Swap by swap through a minibinder for a bacterial methyltransferase

The target was a bacterial methylated-DNA--[protein]-cysteine S-methyltransferase.

Target sequence: MNFKEKVIKIVKAIPKGKVLSYGQVASLAGFPRGARHVGGVLMTESEKFKLPWHRVINAQGGLSTYRLGFASLQKRKLQKEGLKFNQKEKIKLKEYTWEPSASFLTKIGFSDEEALKELERQNT

Starting binder, 68 residues: MEIDFSKLTDSERFAFDMLQASEHLGELDGEEPMSKEERRKFLRRIKKKFEKEGDTIMVKLIEILLKQ

Here is the predicted structure of the unmutated complex.
């Protein structure tokens, strides 16, 4: 399974009411410094695969696309799912970040050792 | 002919917004912003993908960005 296929699987699996950052998706897909490539996959594949692109945010808990005058679309979709934005238009990542199960990690190609390391990382 | 932005799907609006801010995509990696030439190369790569999908609206929008 290639990087694009992993990104699609990961993003499609983000539960309603949860988020990941672009960097977190990239790391889970096996390319930790590939956040811009995650952005590229979401741009081109979201319509076809009906991806919940609104659940992918920047590393500061904010909307990466809000600068362009329709940032309210992503915010509104997340608010409908129960996320709360603070006065700086940020969410609390520790409250809303999805923590994939070991079963899911194995499904996207993690070895048992890799999955354990990822679960330990989620708890730090 | 002018492009009617109100006709874009939610996903297309998202994609266009990210493309307009594409110089900042490197910041997602903790990298420097893309140079003008790197951004243009990225835009051409994404344009090619939309051409293959037959999404003529997104292709035209990207062509506008490439003129800026």
């Amino acid at each position: 399974m290639n990087f694009k296929e992993k990104v699609i699987k990961i993003v499609k699996a983000i539960p309603k009411g949860k988020v990941l950052s672009y960097g977190q998706v990239a790391s889970l897909a096996g390319f930790p410094r590939g956040a811009r490539h995650v952005g590229g996959v979401l741009m081109t594949e979201s319509e076809k695969f009906k991806l919940p692109w609104h659940r992918v945010i920047n590393a500061q808990g904010g909307l990466s696309t809000y600068r362009l005058g329709f940032a309210s679309l992503q915010k509104r979709k997340l608010q409908k799912e129960g996320l709360k934005f603070n006065q700086k238009e940020k969410i609390k990542l520790k409250e809303y970040t999805w923590e994939p199960s070991a079963s899911f990690l194995t499904k996207i190609g993690f070895s048992d050792e890799e999955a354990l390391k990822e679960l330990e990382r989620q708890n730090t | 002919m002018e492009i009617d932005f109100s006709k874009l799907t939610d996903s297309e609006r998202f994609a266009f917004d990210m493309l307009q801010a594409s110089e900042h995509l490197g910041e997602l990696d903790g990298e420097e912003p893309m140079s003008k030439e790197e951004r243009r190369k990225f835009l051409r790569r994404i344009k090619k993908k939309f051409e293959k999908e037959g999404d003529t609206i997104m292709v035209k929008l990207i062509e506008i960005l490439l003129k800026q």

Every structure and binding effect described here was predicted by computer, and none was measured in a laboratory.

Round 1 tried K49->G in the binder's second helix, where the lysine rested against the target's T44. The swap seemed to leave predicted affinity intact, and it was not kept. Glycine has no side chain and only grazed T44, while the binder's I46 picked up the target's G40. The lysine's contact apparently counted for little.

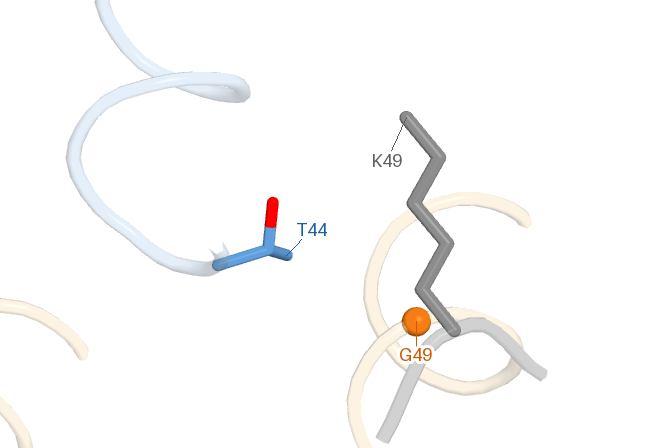
K49->G beside the target's T44, with the old side chain in gray, the new one in orange and target residues in blue. Each close-up shows one of several predicted models, with close polar atoms joined by dashes; the text follows the consensus of the predictions, so the two can differ.

Round 2 made D17->W in the first helix, where the aspartate lay against the target's T65, L68 and F70. The variant's predicted engagement with the target remained steady, so the starting design stayed. Tryptophan kept F70 and reached G69 and L73, but gave up T65 and L68. The large ring may simply have traded one patch of surface for another.

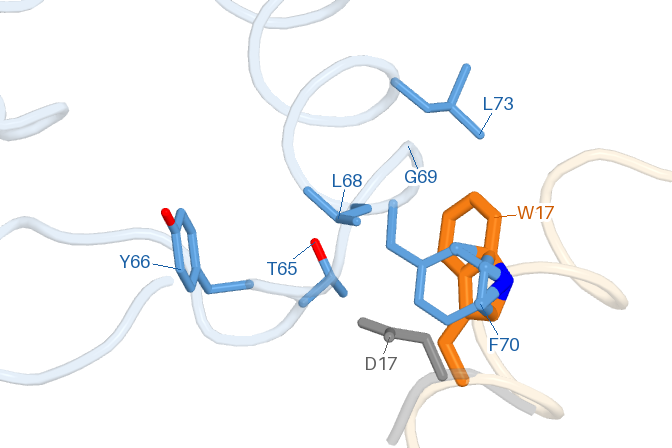
D17->W with the target's T65, Y66, L68, G69, F70 and L73.

Round 3 took R13->I, replacing a first-helix arginine that leaned on the target's F70. Grafting it onto the best design so far left the modelled grip unchanged, and it was set aside. Isoleucine touched F70 too. A hydrophobic side chain is a natural partner for an aromatic ring, but the arginine's carbon stem may already have served as well.

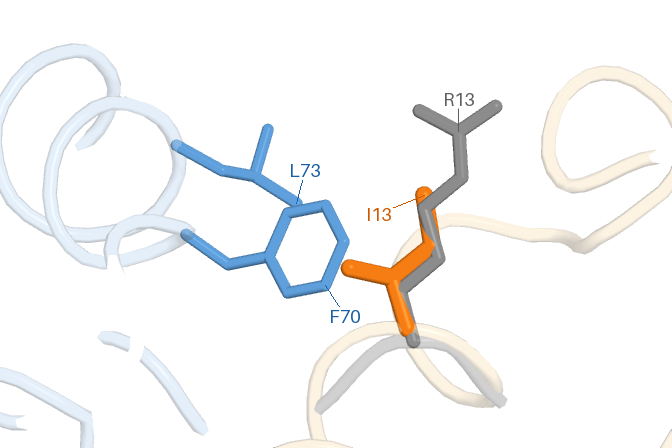
R13->I near the target's F70 and L73.

Round 4 combined E31->N + F50->Y. The binder's E31, in the loop between the helices, only brushed the target's R33 and R36, while F50, in the second helix, sat against the target's T44. The pair seemed to leave predicted affinity where it was and was dropped. Asparagine found no lasting partner. Tyrosine kept T44 and added a hydrogen bond to the backbone of the target's M43, but losses along the first helix may have offset that.

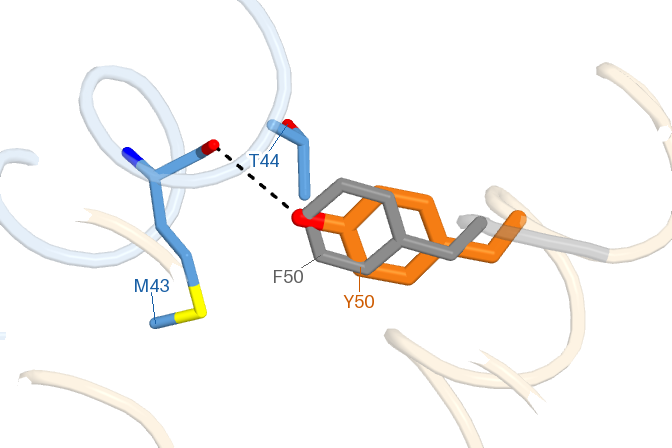
F50->Y beside the target's M43 and T44.

Round 5 tested D17->E, again replacing the aspartate that met the target's T65, L68 and F70. Computed engagement held steady, and the swap was not adopted. Glutamate, with the same charge and a longer reach, kept T65 and F70, while the binder's A21 took up L68. With tryptophan also tolerated, this position looked undemanding.

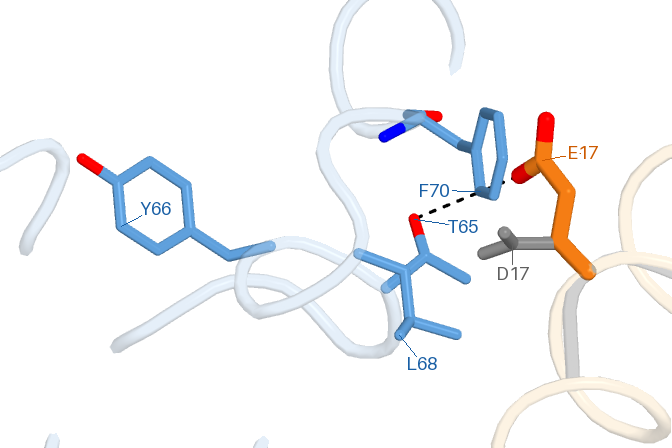
D17->E with the target's T65, Y66, L68 and F70.

Round 6 paired D10->F + L25->Q. The binder's D10, early in the first helix, touched the target's L73 and formed a salt bridge with its K77. L25, in the loop, lightly met the target's R36 and M43. Adding the pair loosened the predicted grip, and it was discarded. The variant could not be placed reliably on the target, so its contacts were unknown. Phenylalanine cannot form a salt bridge, which offered a possible reason, but the two swaps could not be separated.

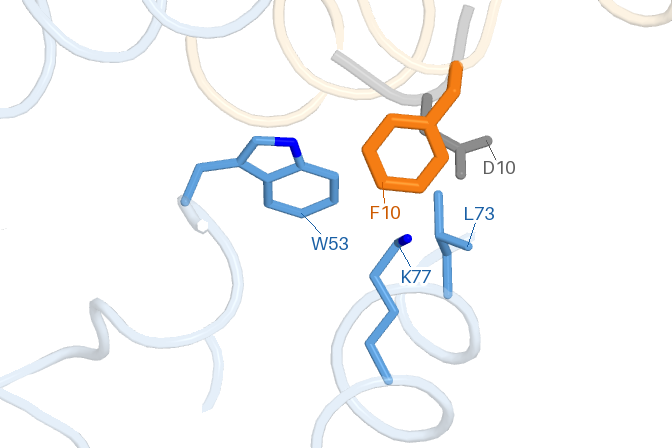
D10->F, with the variant laid onto the earlier design's pose, near the target's W53, L73 and K77.

Round 7 brought M34->L + E53->H. The binder's M34, in the loop, lay against the target's R36, and E53, in the second helix, had no consistent contact. Together they seemed to enhance predicted affinity, and the variant became the best design so far. Leucine made only faint contact with R36, whereas histidine hydrogen-bonded to the backbone of the target's T44. Histidine can donate a hydrogen bond where a charged glutamate cannot, and it removed a negative charge near the target's E45. That made it a plausible source of the gain, though neither swap was tried alone.

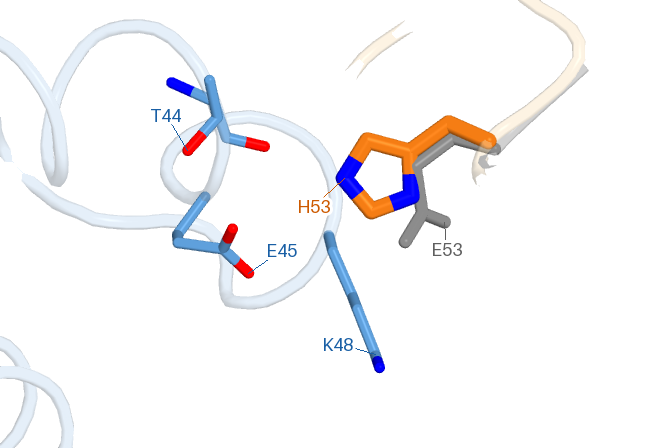
E53->H with the target's T44, E45 and K48.

Round 8 changed the loop with E27->Y + L34->V. The binder's E27 hydrogen-bonded to the target's Y66 and formed a salt bridge with its R67, while L34 skimmed the target's R36. The variant's predicted engagement faded, and neither swap was retained. Tyrosine lost those polar links and merely grazed the target's S64, and valine met R36 as faintly as leucine had. Removing an acid beside R67 was the likelier cost, although the pairing left that unproven.

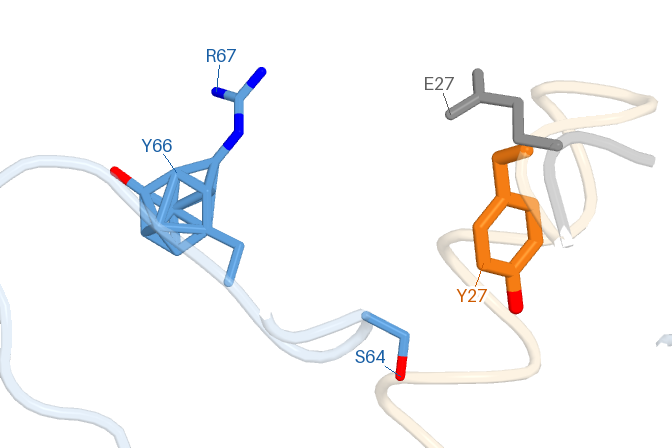
E27->Y near the target's S64, Y66 and R67.

Round 9 shortened first-helix side chains with R13->S + D17->A. The arginine touched the target's F70, and the aspartate touched both T65 and F70. Grafting these onto the best design so far left its computed grip unchanged, and they were not carried forward. Both small residues still reached F70, and the binder's F14 joined them there. Neither position appeared to need its charge or its length.

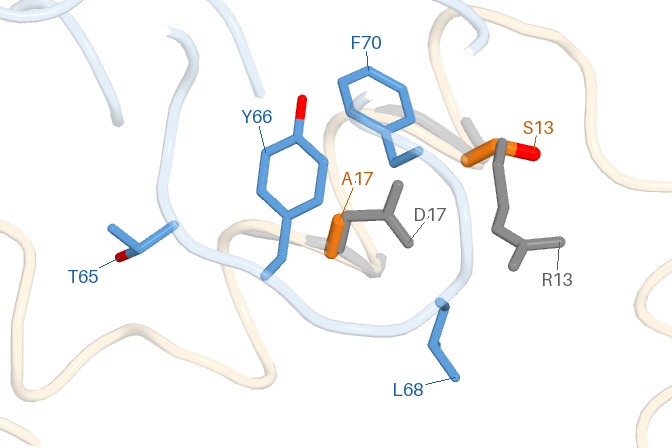
R13->S + D17->A with the target's T65, Y66, L68 and F70.

Round 10 returned to K49->G, now in a binder carrying L34 and H53, with the lysine still resting on the target's T44. The swap seemed to enhance predicted affinity and joined the best design so far. Glycine again hardly met T44, but the binder's I46 gained the target's G40 and M43, and the binder's S11 switched its hydrogen bond from the target's W53 to E47. Removing the lysine may have let the second helix settle closer. Since the same swap was neutral in round 1, any benefit apparently depended on the surrounding sequence.

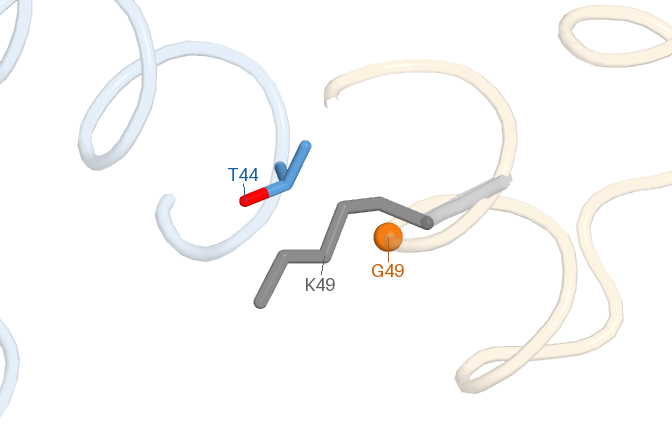
K49->G next to the target's T44.

Round 11 introduced L28->E in the loop, where the leucine lay against the target's Y22 and A35. The variant's predicted engagement intensified, making it the new best design so far. Glutamate occupied a different spot, among the target's N58, Q60 and Y66, with a hydrogen bond to Y66 and a salt bridge to R67. The binder's D29 took over the contact with Y22. An acid probably suited this polar, positively charged patch, which echoed round 8.

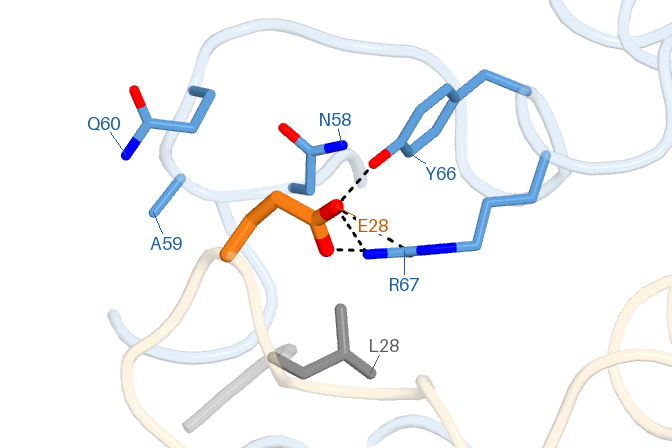
L28->E, with the old binder laid onto the new pose, near the target's N58, A59, Q60, Y66 and R67.

Round 12 examined A21->G, at a first-helix alanine in slight contact with the target's L68. Placing it in the best design so far left the modelled grip about the same, and it was passed over. Glycine just brushed the target's R67. The binder's E27 lost its salt bridge to R67 and E28 its hydrogen bond to Y66, so those individual links seemed dispensable while both acids remained.

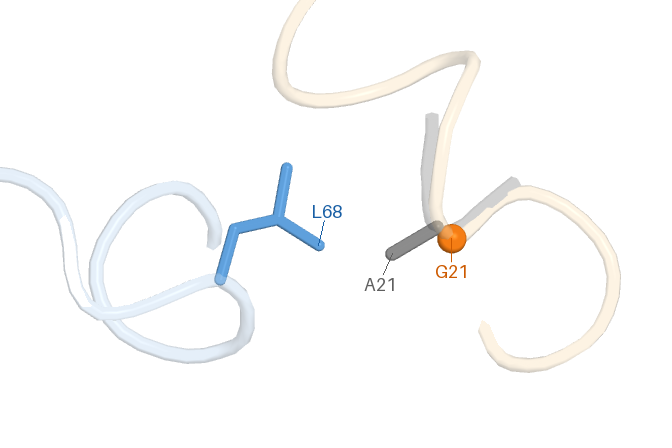
A21->G beside the target's L68.

Round 13 made M18->Y in the first helix, where the methionine nestled against the target's Y22, M43 and S64. The swap seemed to diminish predicted affinity sharply and was rejected. Tyrosine kept Y22 and M43 but exchanged S64 for G39, and the binder's L25 lost contact with the target's R36. A rigid ring with a polar tip may have fitted poorly where flexible methionine could adapt, though the contacts alone did not explain so large a fall.

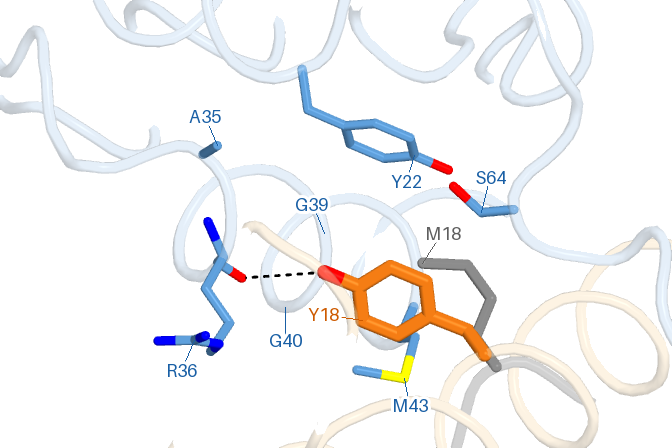
M18->Y among the target's Y22, A35, R36, G39, G40, M43 and S64.

Round 14 combined L19->W + E31->W. The binder's L19, in the first helix, rested on the target's M43. Its E31 by now hydrogen-bonded to the backbone of the target's A35 and R36 and formed a salt bridge with R36. Predicted engagement faded steeply, and the pair was left out. W19 scarcely reached M43, while W31 stayed against A35 and R36 without any of the polar bonds. Lost charge pairing, excess bulk or both could have been responsible.

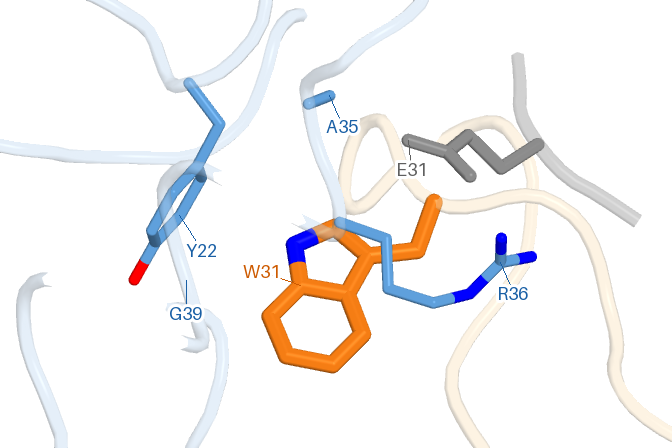
E31->W, with the old binder laid onto the new pose, near the target's Y22, A35, R36 and G39.

Round 15 tried R13->S alone, at a point when the arginine had no stable contact with the target. Grafting it onto the best design so far left the expected grip unchanged, and it was not kept. Serine found no partner either. As in rounds 3 and 9, this side chain appeared to contribute little.

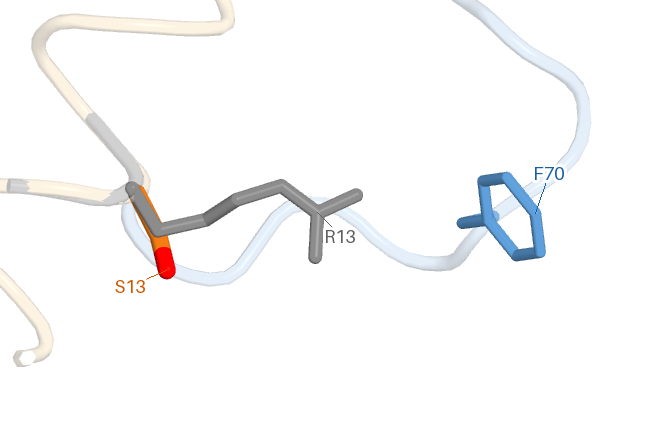
R13->S near the target's F70.

Round 16 put L25->P into the loop, where the leucine lay against the target's R36 and also hydrogen-bonded to it through the binder's backbone. The swap seemed to diminish predicted affinity greatly and was discarded. Proline lost that bond and only skirted the target's R36 and M43, and the binder's E28 slipped off the target's Q60. Proline restricts the shapes a backbone can take, so it may have distorted the stretch of loop that presented the acids.

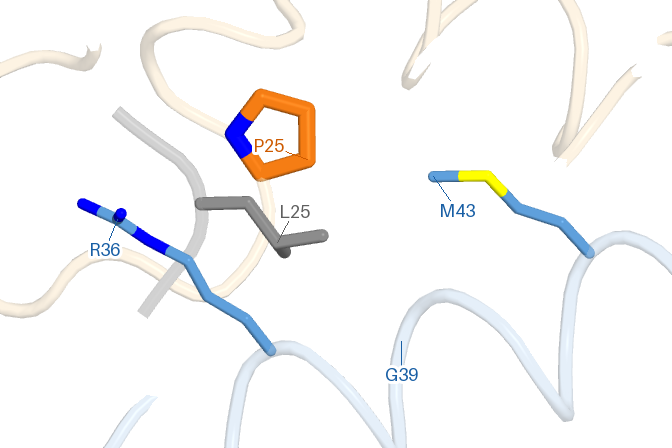
L25->P with the target's R36, G39 and M43.

Round 17 reversed a charge with D10->R, replacing the first-helix aspartate that touched the target's L73 and paired with its K77. The variant's predicted engagement faded, and the swap was not adopted. Arginine kept L73 but lost K77, which it would be expected to repel. Together with round 6, this suggested that the negative charge at position 10 was useful.

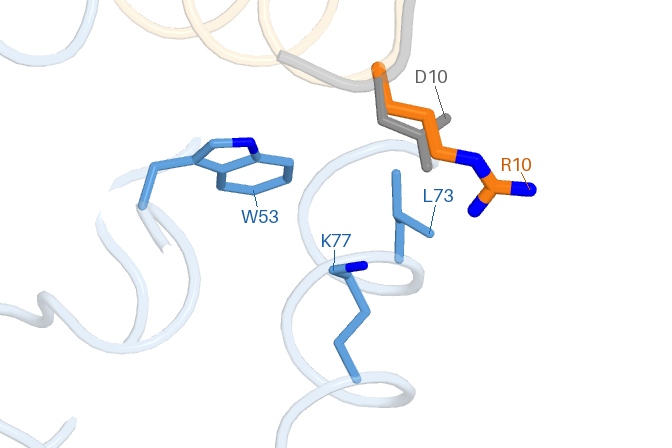
D10->R near the target's W53, L73 and K77.

The best design overall came from round 11 and carried L28->E + M34->L + K49->G + E53->H. It was predicted to bind far better than the starting design, and its modelled interface was a confident one.

Final sequence: MEIDFSKLTDSERFAFDMLQASEHLGEEDGEEPLSKEERRKFLRRIKKGFEKHGDTIMVKLIEILLKQ

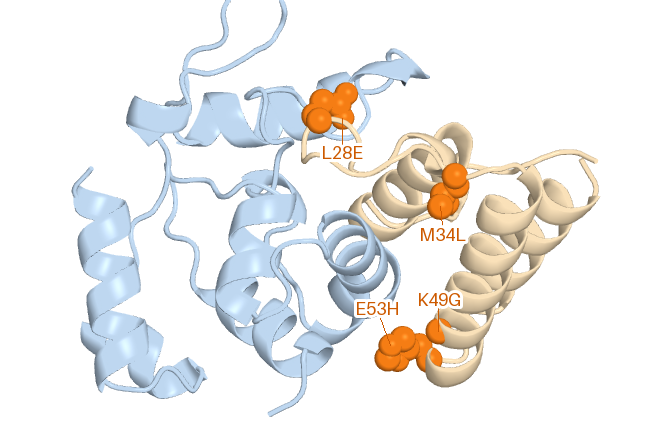
The whole final complex, with the target in pale blue, the binder in pale orange and the side chains that differ from the start as orange spheres.

The predictions favored a hydrophobic center around the target's M43, covered by the binder's A15, M18, L19, F42, I46 and F50, with F14 nearby on the target's W53. Methionine was much preferred to tyrosine at binder position 18. Around that center, they favored acids facing the target's basic residues: D10 for K77, E27 and E28 for R67, and E31 for R36. The evidence was most direct at positions 10 and 28, which were swapped alone. In the second helix, they favored histidine at 53, introduced together with L34 and bonding to the target's T44 and E45, and glycine at 49 once those two were present.

Binder positions 13, 17 and 21 tolerated every swap tried but offered no gain. The changes to avoid, as predicted, were a positive charge at 10, tyrosine at 18 and proline at 25. Aromatic replacements for the acids at 10, 27 and 31, along with tryptophan at 19, also looked unfavorable, though each was tested only as part of a pair.